# Nanobody variants against an Actinomycetes GNAT family N-acetyltransferase

Target, a GNAT family N-acetyltransferase from Actinomycetes: MTNGDQNNDGHGSTVVDAPDHNRYEIHVDGQRAGFAAYIDADNQRIFHHTVVDDQYSGRGLAGELVTAALSRTRDAGKRIVPVCSYVAKFVEKHHEFDDVVDPVTPAALEIAGAENK

Starting nanobody, numbered sequentially along the chain: EVQLVESGGGVVQPGGSLRLSCAASGFTLSSYQMYWYRQAAGIERELIAAISSAGNIVYVDSVKGRFTISRDNSENTMYLQMNSLRAEDTGLYYCARFLSPIYYGAGGYKLDLSWGQGTLVTVSS

This is the structural model for those sequences.
């Protein structure tokens, strides 16, 4: 049945800004399927944690989430510090953000570690 | 095999200059975040400068305006130009390649780096 399969609601998804929680969220059918968490310091947005719930895995949601998160971060005039491994690997493969990606430093890691406690 | 070989260290008077080199083999230097660290006697290694794969640079405050990180992709080599050297700049200078951040629980994150052997810089007073 191609109609059910081709009604590709696997991407019936929306990335929403959740600045009160310092994150971008990806929602599927009104439920939060994942998030990309950050901390702002000066003009940098430090991305330290990326999660997509297991029930949504394999749908490309993490890539959609991170693409939107990094695009909106750049549009907001902020620089990207890719502390979490997913975002770090993402920017190695996707060069459209190169001009705003800063190196990961011990200072950024201390900031990221404080929030994960 | 990944190797980083620092060179260019030596003895210099305060106010002098040195240029350090970090020759990379086994990988393409411009594809990675690269770092200069230094270690004075009895102190942990400290970051002094970093360059992203795209060429974006950060410096720690103590070296801003005096040190310049750069790279030559055709030579697969990173450089540290050190001007206006001071006695507190004395130490063993390492280049390093970013591998990953590692989350280690209560202490948070640390950098997982691949290190060179270091080159000694002595600024005599």
């Amino acid at each position: 049945m191609t109609n059910g399969d081709q009604n590709n609601d696997g991407h019936g998804s929306t990335v929403v800004d959740a600045p009160d929680h310092n994150r971008y969220e990806i929602h599927v059918d009104g439920q939060r399927a994942g998030f990309a968490a950050y901390i702002d310091a000066d003009n940098q947005r430090i991305f330290h944690h990326t999660v997509v719930d297991d029930q949504y895995s394999g749908r490309g949601l993490a890539g959609e989430l991170v693409t939107a998160a990094l695009s909106r971060t750049r549009d907001a005039g902020k620089r990207i510090v890719p502390v979490c491994s997913y975002v770090a690997k993402f920017v190695e493969k996707h060069h459209e953000f190169d001009d705003v990606v800063d190196p990961v430093t011990p200072a950024a890691l201390e900031i990221a570690g404080a929030e994960n406690k | 095999e990944v190797q980083l070989v620092e060179s260019g260290g030596g003895v210099v008077q305060p106010g002098g200059s040195l240029r350090l080199s970090c020759a990379a083999s086994g990988f393409t230097l411009s594809s990675y975040q690269m770092y200069w660290y230094r270690q004075a006697a009895g102190i942990e290694r400290e970051l002094i400068a970093a360059i992203s794969s795209a060429g974006n640079i950060v410096y720690v405050d103590s070296v801003k305006g005096r040190f310049t990180i750069s790279r030559d992709n055709s030579e697969n080599t990173m450089y540290l130009q050190m001007n206006s050297l001071r006695a507190e700049d004395t130490g063993l200078y390492y280049c390093a390649r970013f591998l990953s951040p590692i989350y280690y629980g209560a202490g948070g994150y640390k950098l997982d780096l691949s290190w060179g052997q270091g080159t000694l810089v002595t600024v005599s007073s």

All structures and binding outcomes below were predicted by computation, not measured.

## CDR3 and the base of CDR2

Y109H/L111V greatly reduced predicted binding relative to the starting design, the initial incumbent. Binder Y109 had lain against target V83, L109, A112 and G113, hydrogen bonding to N116 and the H48 backbone, while binder L111 covered target P106 and L109. The variant could not be placed reliably. Lost hydrophobic surface was a plausible cause, although the two edits were not separated.

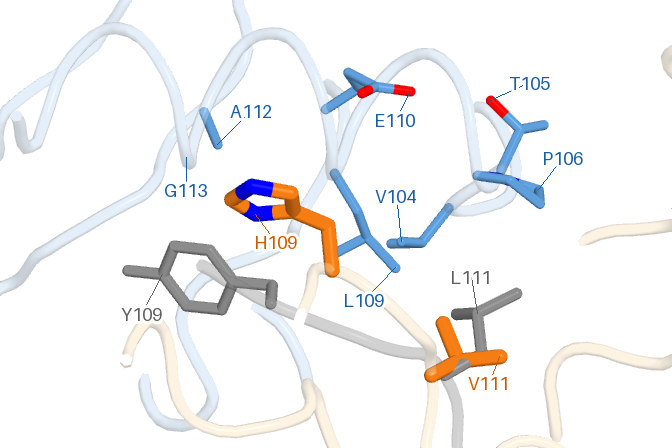
Y109H/L111V near target P106, L109, A112 and G113, with old side chains gray, new ones orange and target residues blue. The close-ups each come from a single predicted structure, whose polar contacts are dashed; the text goes by what most predictions agree on, which may be fewer bonds.

L111S alone also underperformed by a wide margin in silico and gave no dependable complex. Serine is small and polar, so target P106 and L109 probably needed the nonpolar cover that leucine had supplied.

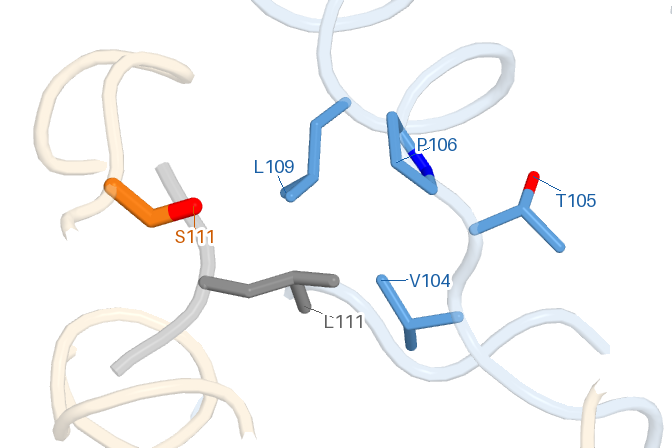
L111S beside target V104, T105, P106 and L109.

With A50Y/K110I, predicted binding fell sharply. Binder A50 had rested on target P103, whereas binder K110 only grazed target L109. Tyrosine may have been too bulky for the space over the proline, but the paired edits and an uncertain pose left this unresolved.

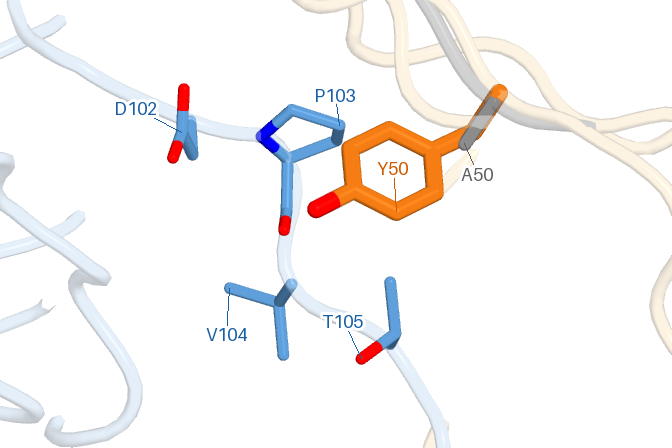
A50Y near target D102, P103 and V104, with the variant laid onto the earlier pose.

## The CDR2 loop

A54H improved predicted binding and became the incumbent. Alanine had simply touched target D98; histidine kept that contact, added a hydrogen bond to it and reached target V101. A polar partner for the acidic D98 was the likely benefit.

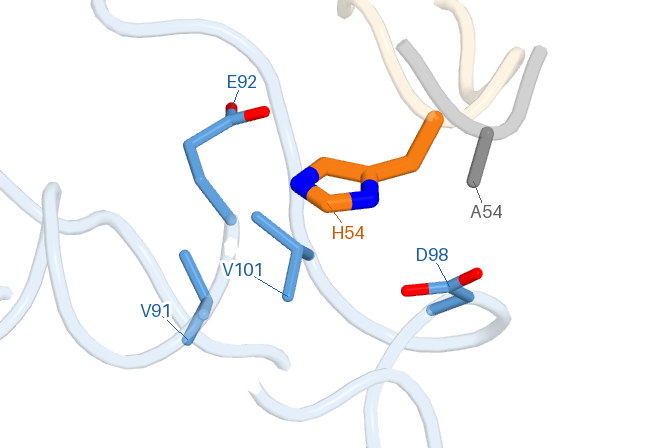
A54H with target V91, E92, D98 and V101.

S53F/N56D strongly underperformed the incumbent in silico. Binder S53 had no consistent partner, but binder N56 had hydrogen bonded to the backbone of target D98 and V101. No reliable pose emerged. Aspartate cannot donate hydrogen bonds as asparagine does and would add negative charge beside an acidic stretch, though the phenylalanine may also have contributed.

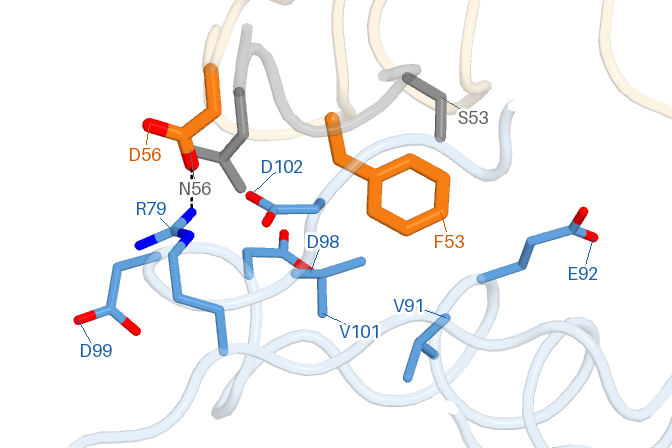
S53F/N56D near target R79, E92, D98, D99 and V101.

For I51N/N56H, predicted binding was again much reduced, and the binder's placement was uncertain. Histidine may not have reproduced the backbone hydrogen bonds of binder N56. Binder I51 had only skimmed target P103, but making this usually inward-facing residue polar could have unsettled the loop.

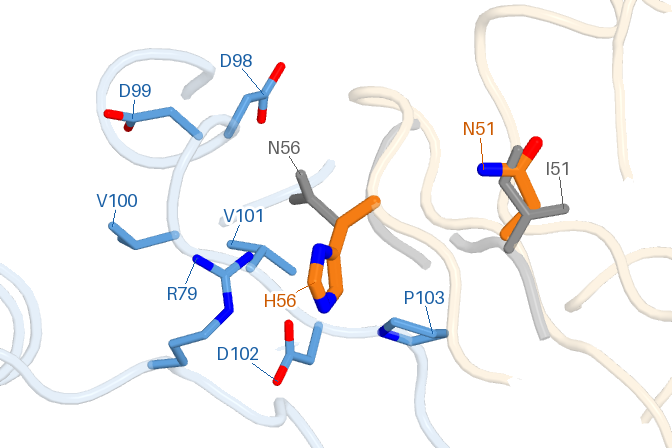
I51N/N56H alongside target R79 and the stretch from D98 to P103.

S53D/H54F caused a large reduction in predicted binding and left no trustworthy pose. Phenylalanine could not replace the hydrogen bond from binder H54 to target D98, and aspartate at binder position 53 may have been repelled by target E92 and D98. Either edit could have been responsible.

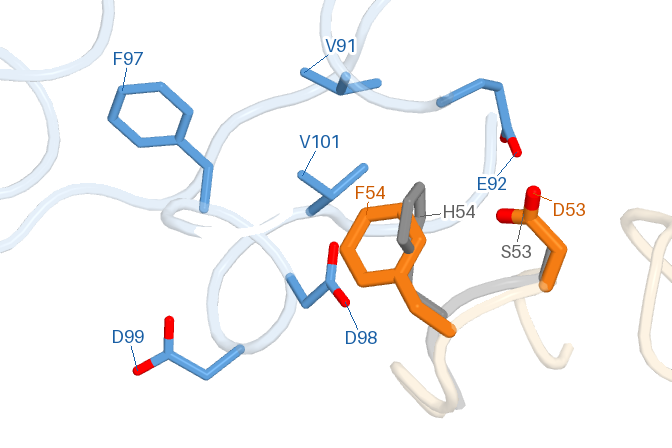
S53D/H54F near target E92, D98 and V101, with the variant laid onto the earlier pose.

## CDR3 and the target's V104–P106 segment

Y109F/L111Q underperformed in silico. The pose shifted, and binder F109 lay against target V104, T105, P106 and L109, without the tyrosine's hydrogen bonds to target H48 and N116. Binder Q111 made no lasting contact where leucine had met target P106 and L109. Both the tyrosine hydroxyl and the nonpolar leucine may have helped hold CDR3 in register.

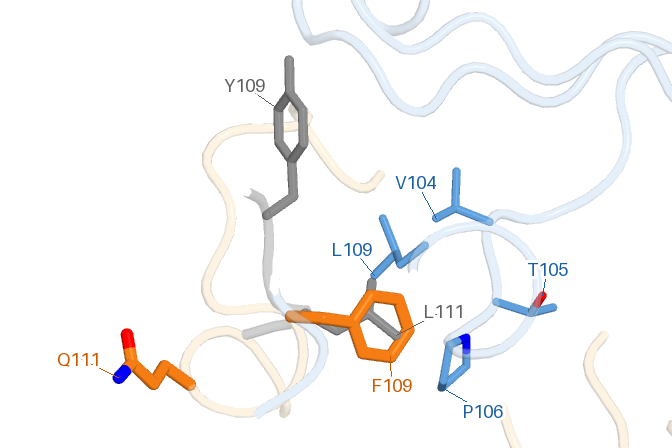
Y109F/L111Q with target V104, T105, P106 and L109, the old binder laid onto the new pose.

V58Y/Y103H reduced predicted binding substantially. Binder V58 had sat against target D102 and P103, whereas tyrosine met target T105 instead. At binder position 103, histidine gave up only a marginal contact with target N116. The displaced packing at position 58 seemed the likelier cause but was not tested alone.

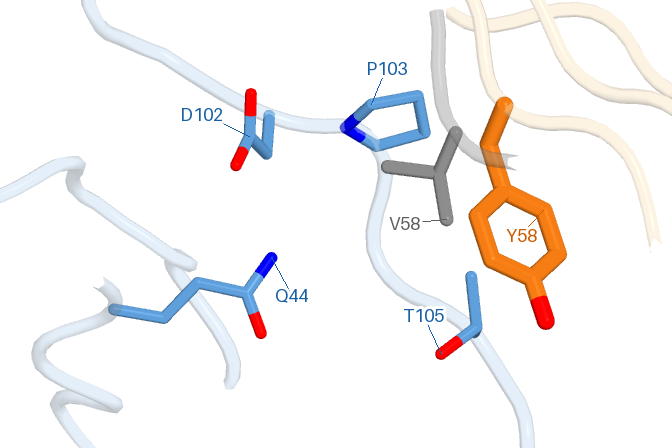
V58Y with target Q44, D102, P103 and T105.

## CDR2 and the target's acidic patch

Predicted binding was reduced by H54L. Leucine still contacted target D98 and V101 but lacked the hydrogen bond to D98, suggesting that histidine's advantage had come from its polarity more than its bulk.

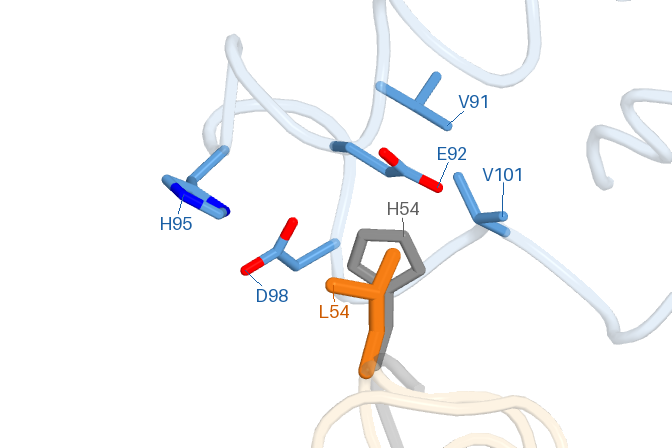
H54L near target H95, D98 and V101.

S53R/F98L outperformed the incumbent in silico, and both edits were carried forward. Unlike serine, binder R53 reached target E92, bringing positive charge to an acidic surface. Binder residue 98 had no stable target contact before or after, while binder I102 gained one with target V104. Arginine offered the more direct explanation, although L98 may have adjusted CDR3.

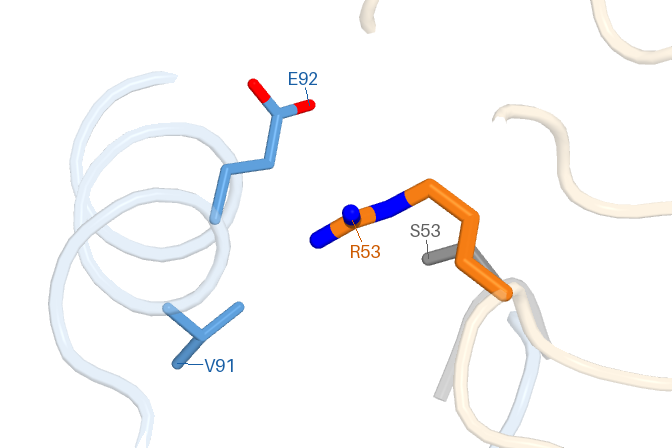
S53R beside target V91 and E92.

With N56S/V58H, predicted binding was reduced. Binder S56 kept a hydrogen bond to the target V101 backbone and gained one to R79, but lost the bond to the D98 backbone and the packing against V101. Binder H58 touched only target T105, where valine had also covered D102 and P103. The new bond apparently did not offset these losses.

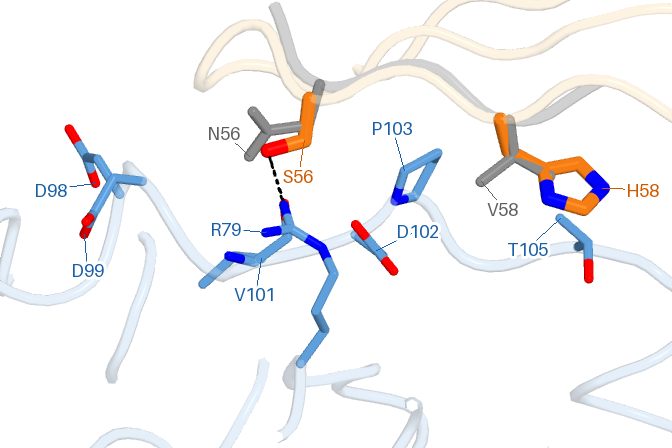
N56S/V58H with target R79, D98, V101, P103 and T105.

## CDR3 at target V83 and V104

P101I/Y103N improved predicted binding, making this variant the incumbent. Binder P101 had lacked a persistent contact in the preceding incumbent, whereas isoleucine settled against target V83 and V104; neighboring binder I102 lost its contact with V104. Neither tyrosine nor asparagine at binder position 103 engaged the target steadily. An aliphatic side chain meeting two valines plausibly explained the gain, though that edit was not isolated.

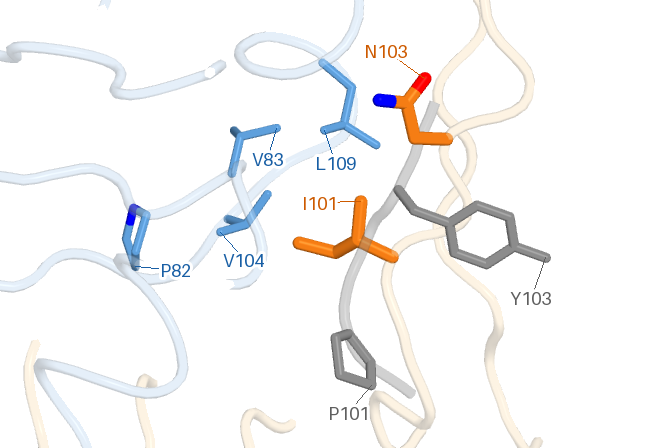
P101I/Y103N near target P82, V83 and V104, with the old binder laid onto the new pose.

I101F underperformed this incumbent in silico. Phenylalanine still met target V83 and V104, but binder Y109 lost its hydrogen bond to the target H48 backbone. The larger ring may have disturbed the seating of that tyrosine.

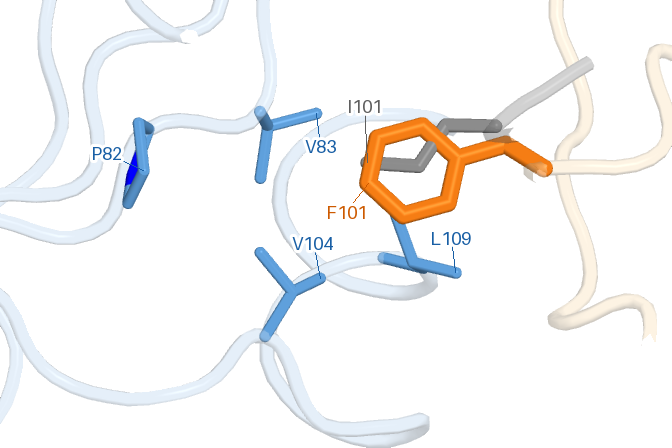
I101F with target P82, V83, V104 and L109.

## The CDR2 turn

H54G outperformed the incumbent in silico and replaced it. Glycine gave up histidine's hydrogen bond and packing, scarcely reaching target D98, but its neighbors gained. Binder R53 formed a salt bridge with target D98, binder S52 bonded to the target V101 backbone, and binder N56 bonded to target R79. With arginine now present, a small, flexible residue probably let it take over as the polar partner of D98.

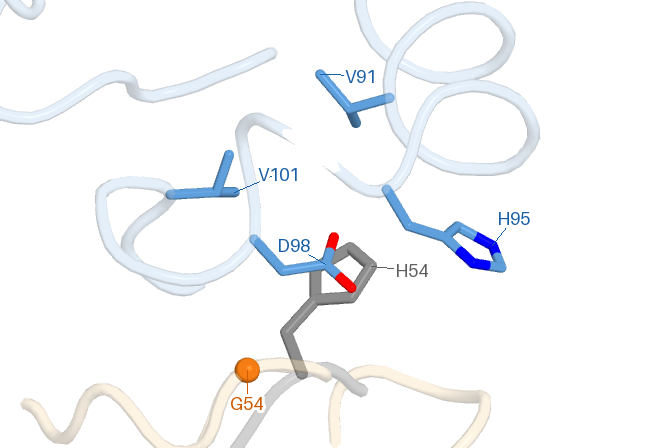
H54G near target V91, H95, D98 and V101.

R53S reduced predicted binding. Arginine had contacted target E92, hydrogen bonded to H95 and paired with D98, and serine maintained none of these interactions. This single edit supported a direct contribution from the long, positively charged side chain.

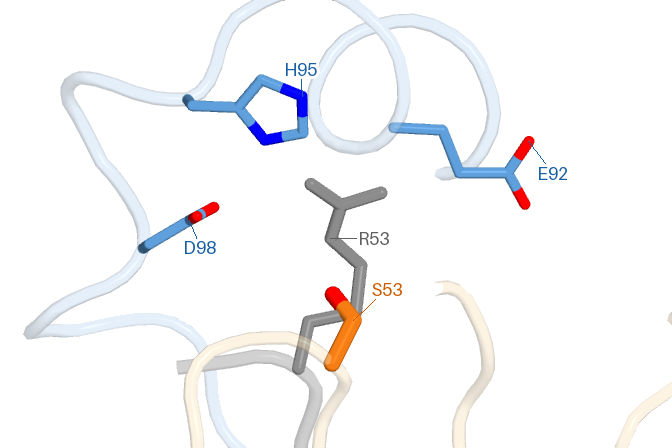
R53S with target E92, H95 and D98.

## CDR3 near target N116

G107Q left predicted binding essentially unchanged and was not kept. Glycine had brushed target G113 and N116, while glutamine found no regular partner. Elsewhere, the binder G105 backbone gained a hydrogen bond to target N116, and binder Y109 gained packing against the same residue, with no evident net benefit.

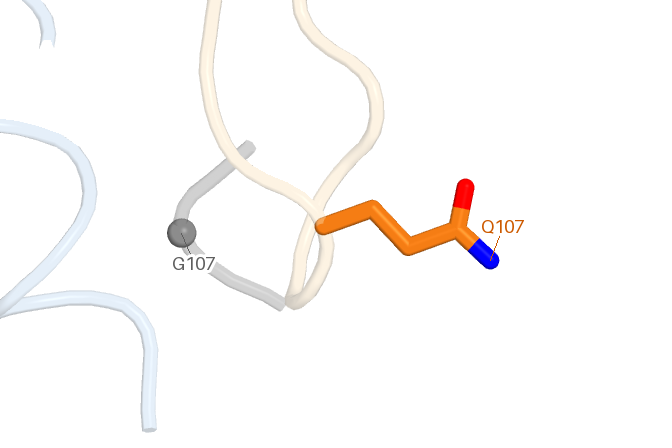
G107Q with the old binder laid onto the new pose and no target residue close enough to be drawn.

## The complete interface

The best design was the H54G variant, which carried S53R/A54G/F98L/P101I/Y103N relative to the start. It far outperformed the starting design in silico, and its interface was predicted with confidence.

Its sequence: EVQLVESGGGVVQPGGSLRLSCAASGFTLSSYQMYWYRQAAGIERELIAAISRGGNIVYVDSVKGRFTISRDNSENTMYLQMNSLRAEDTGLYYCARLLSIINYGAGGYKLDLSWGQGTLVTVSS

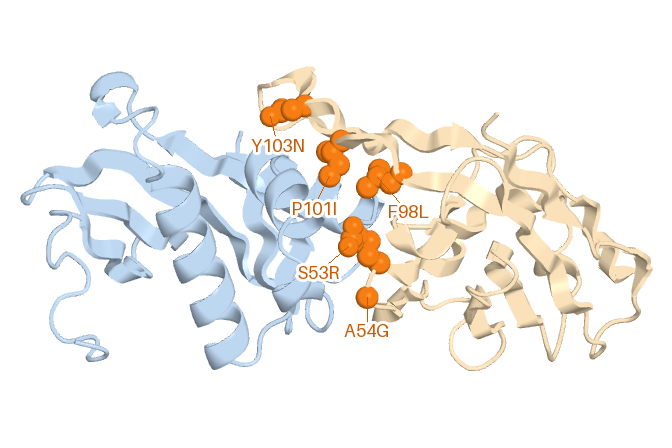
The final complex, with the target pale blue, the binder pale orange and side chains that differ from the start as orange spheres.

The predictions favored a binder that followed the target segment from D98 to P106, with polar groups on its backbone and compact side chains over its prolines. Binder Q33, Y35, S52 and N56 supplied the backbone hydrogen bonds, while L47, A50 and V58 provided packing. At the acidic patch around target E92 and D98, the preferred pairing was arginine at binder position 53 with glycine at 54. In CDR3, the models favored a branched aliphatic residue at 101 for target V83 and V104, tyrosine at 109 for both packing and hydrogen bonding, and leucine at 111 for target P106 and L109.

Single edits argued against serine at binder position 53 or 111, leucine at 54 and phenylalanine at 101. Less directly, paired edits suggested avoiding acidic residues in CDR2, rings at 50 or 58, and replacement of binder N56 or Y109 if predicted binding is to be preserved.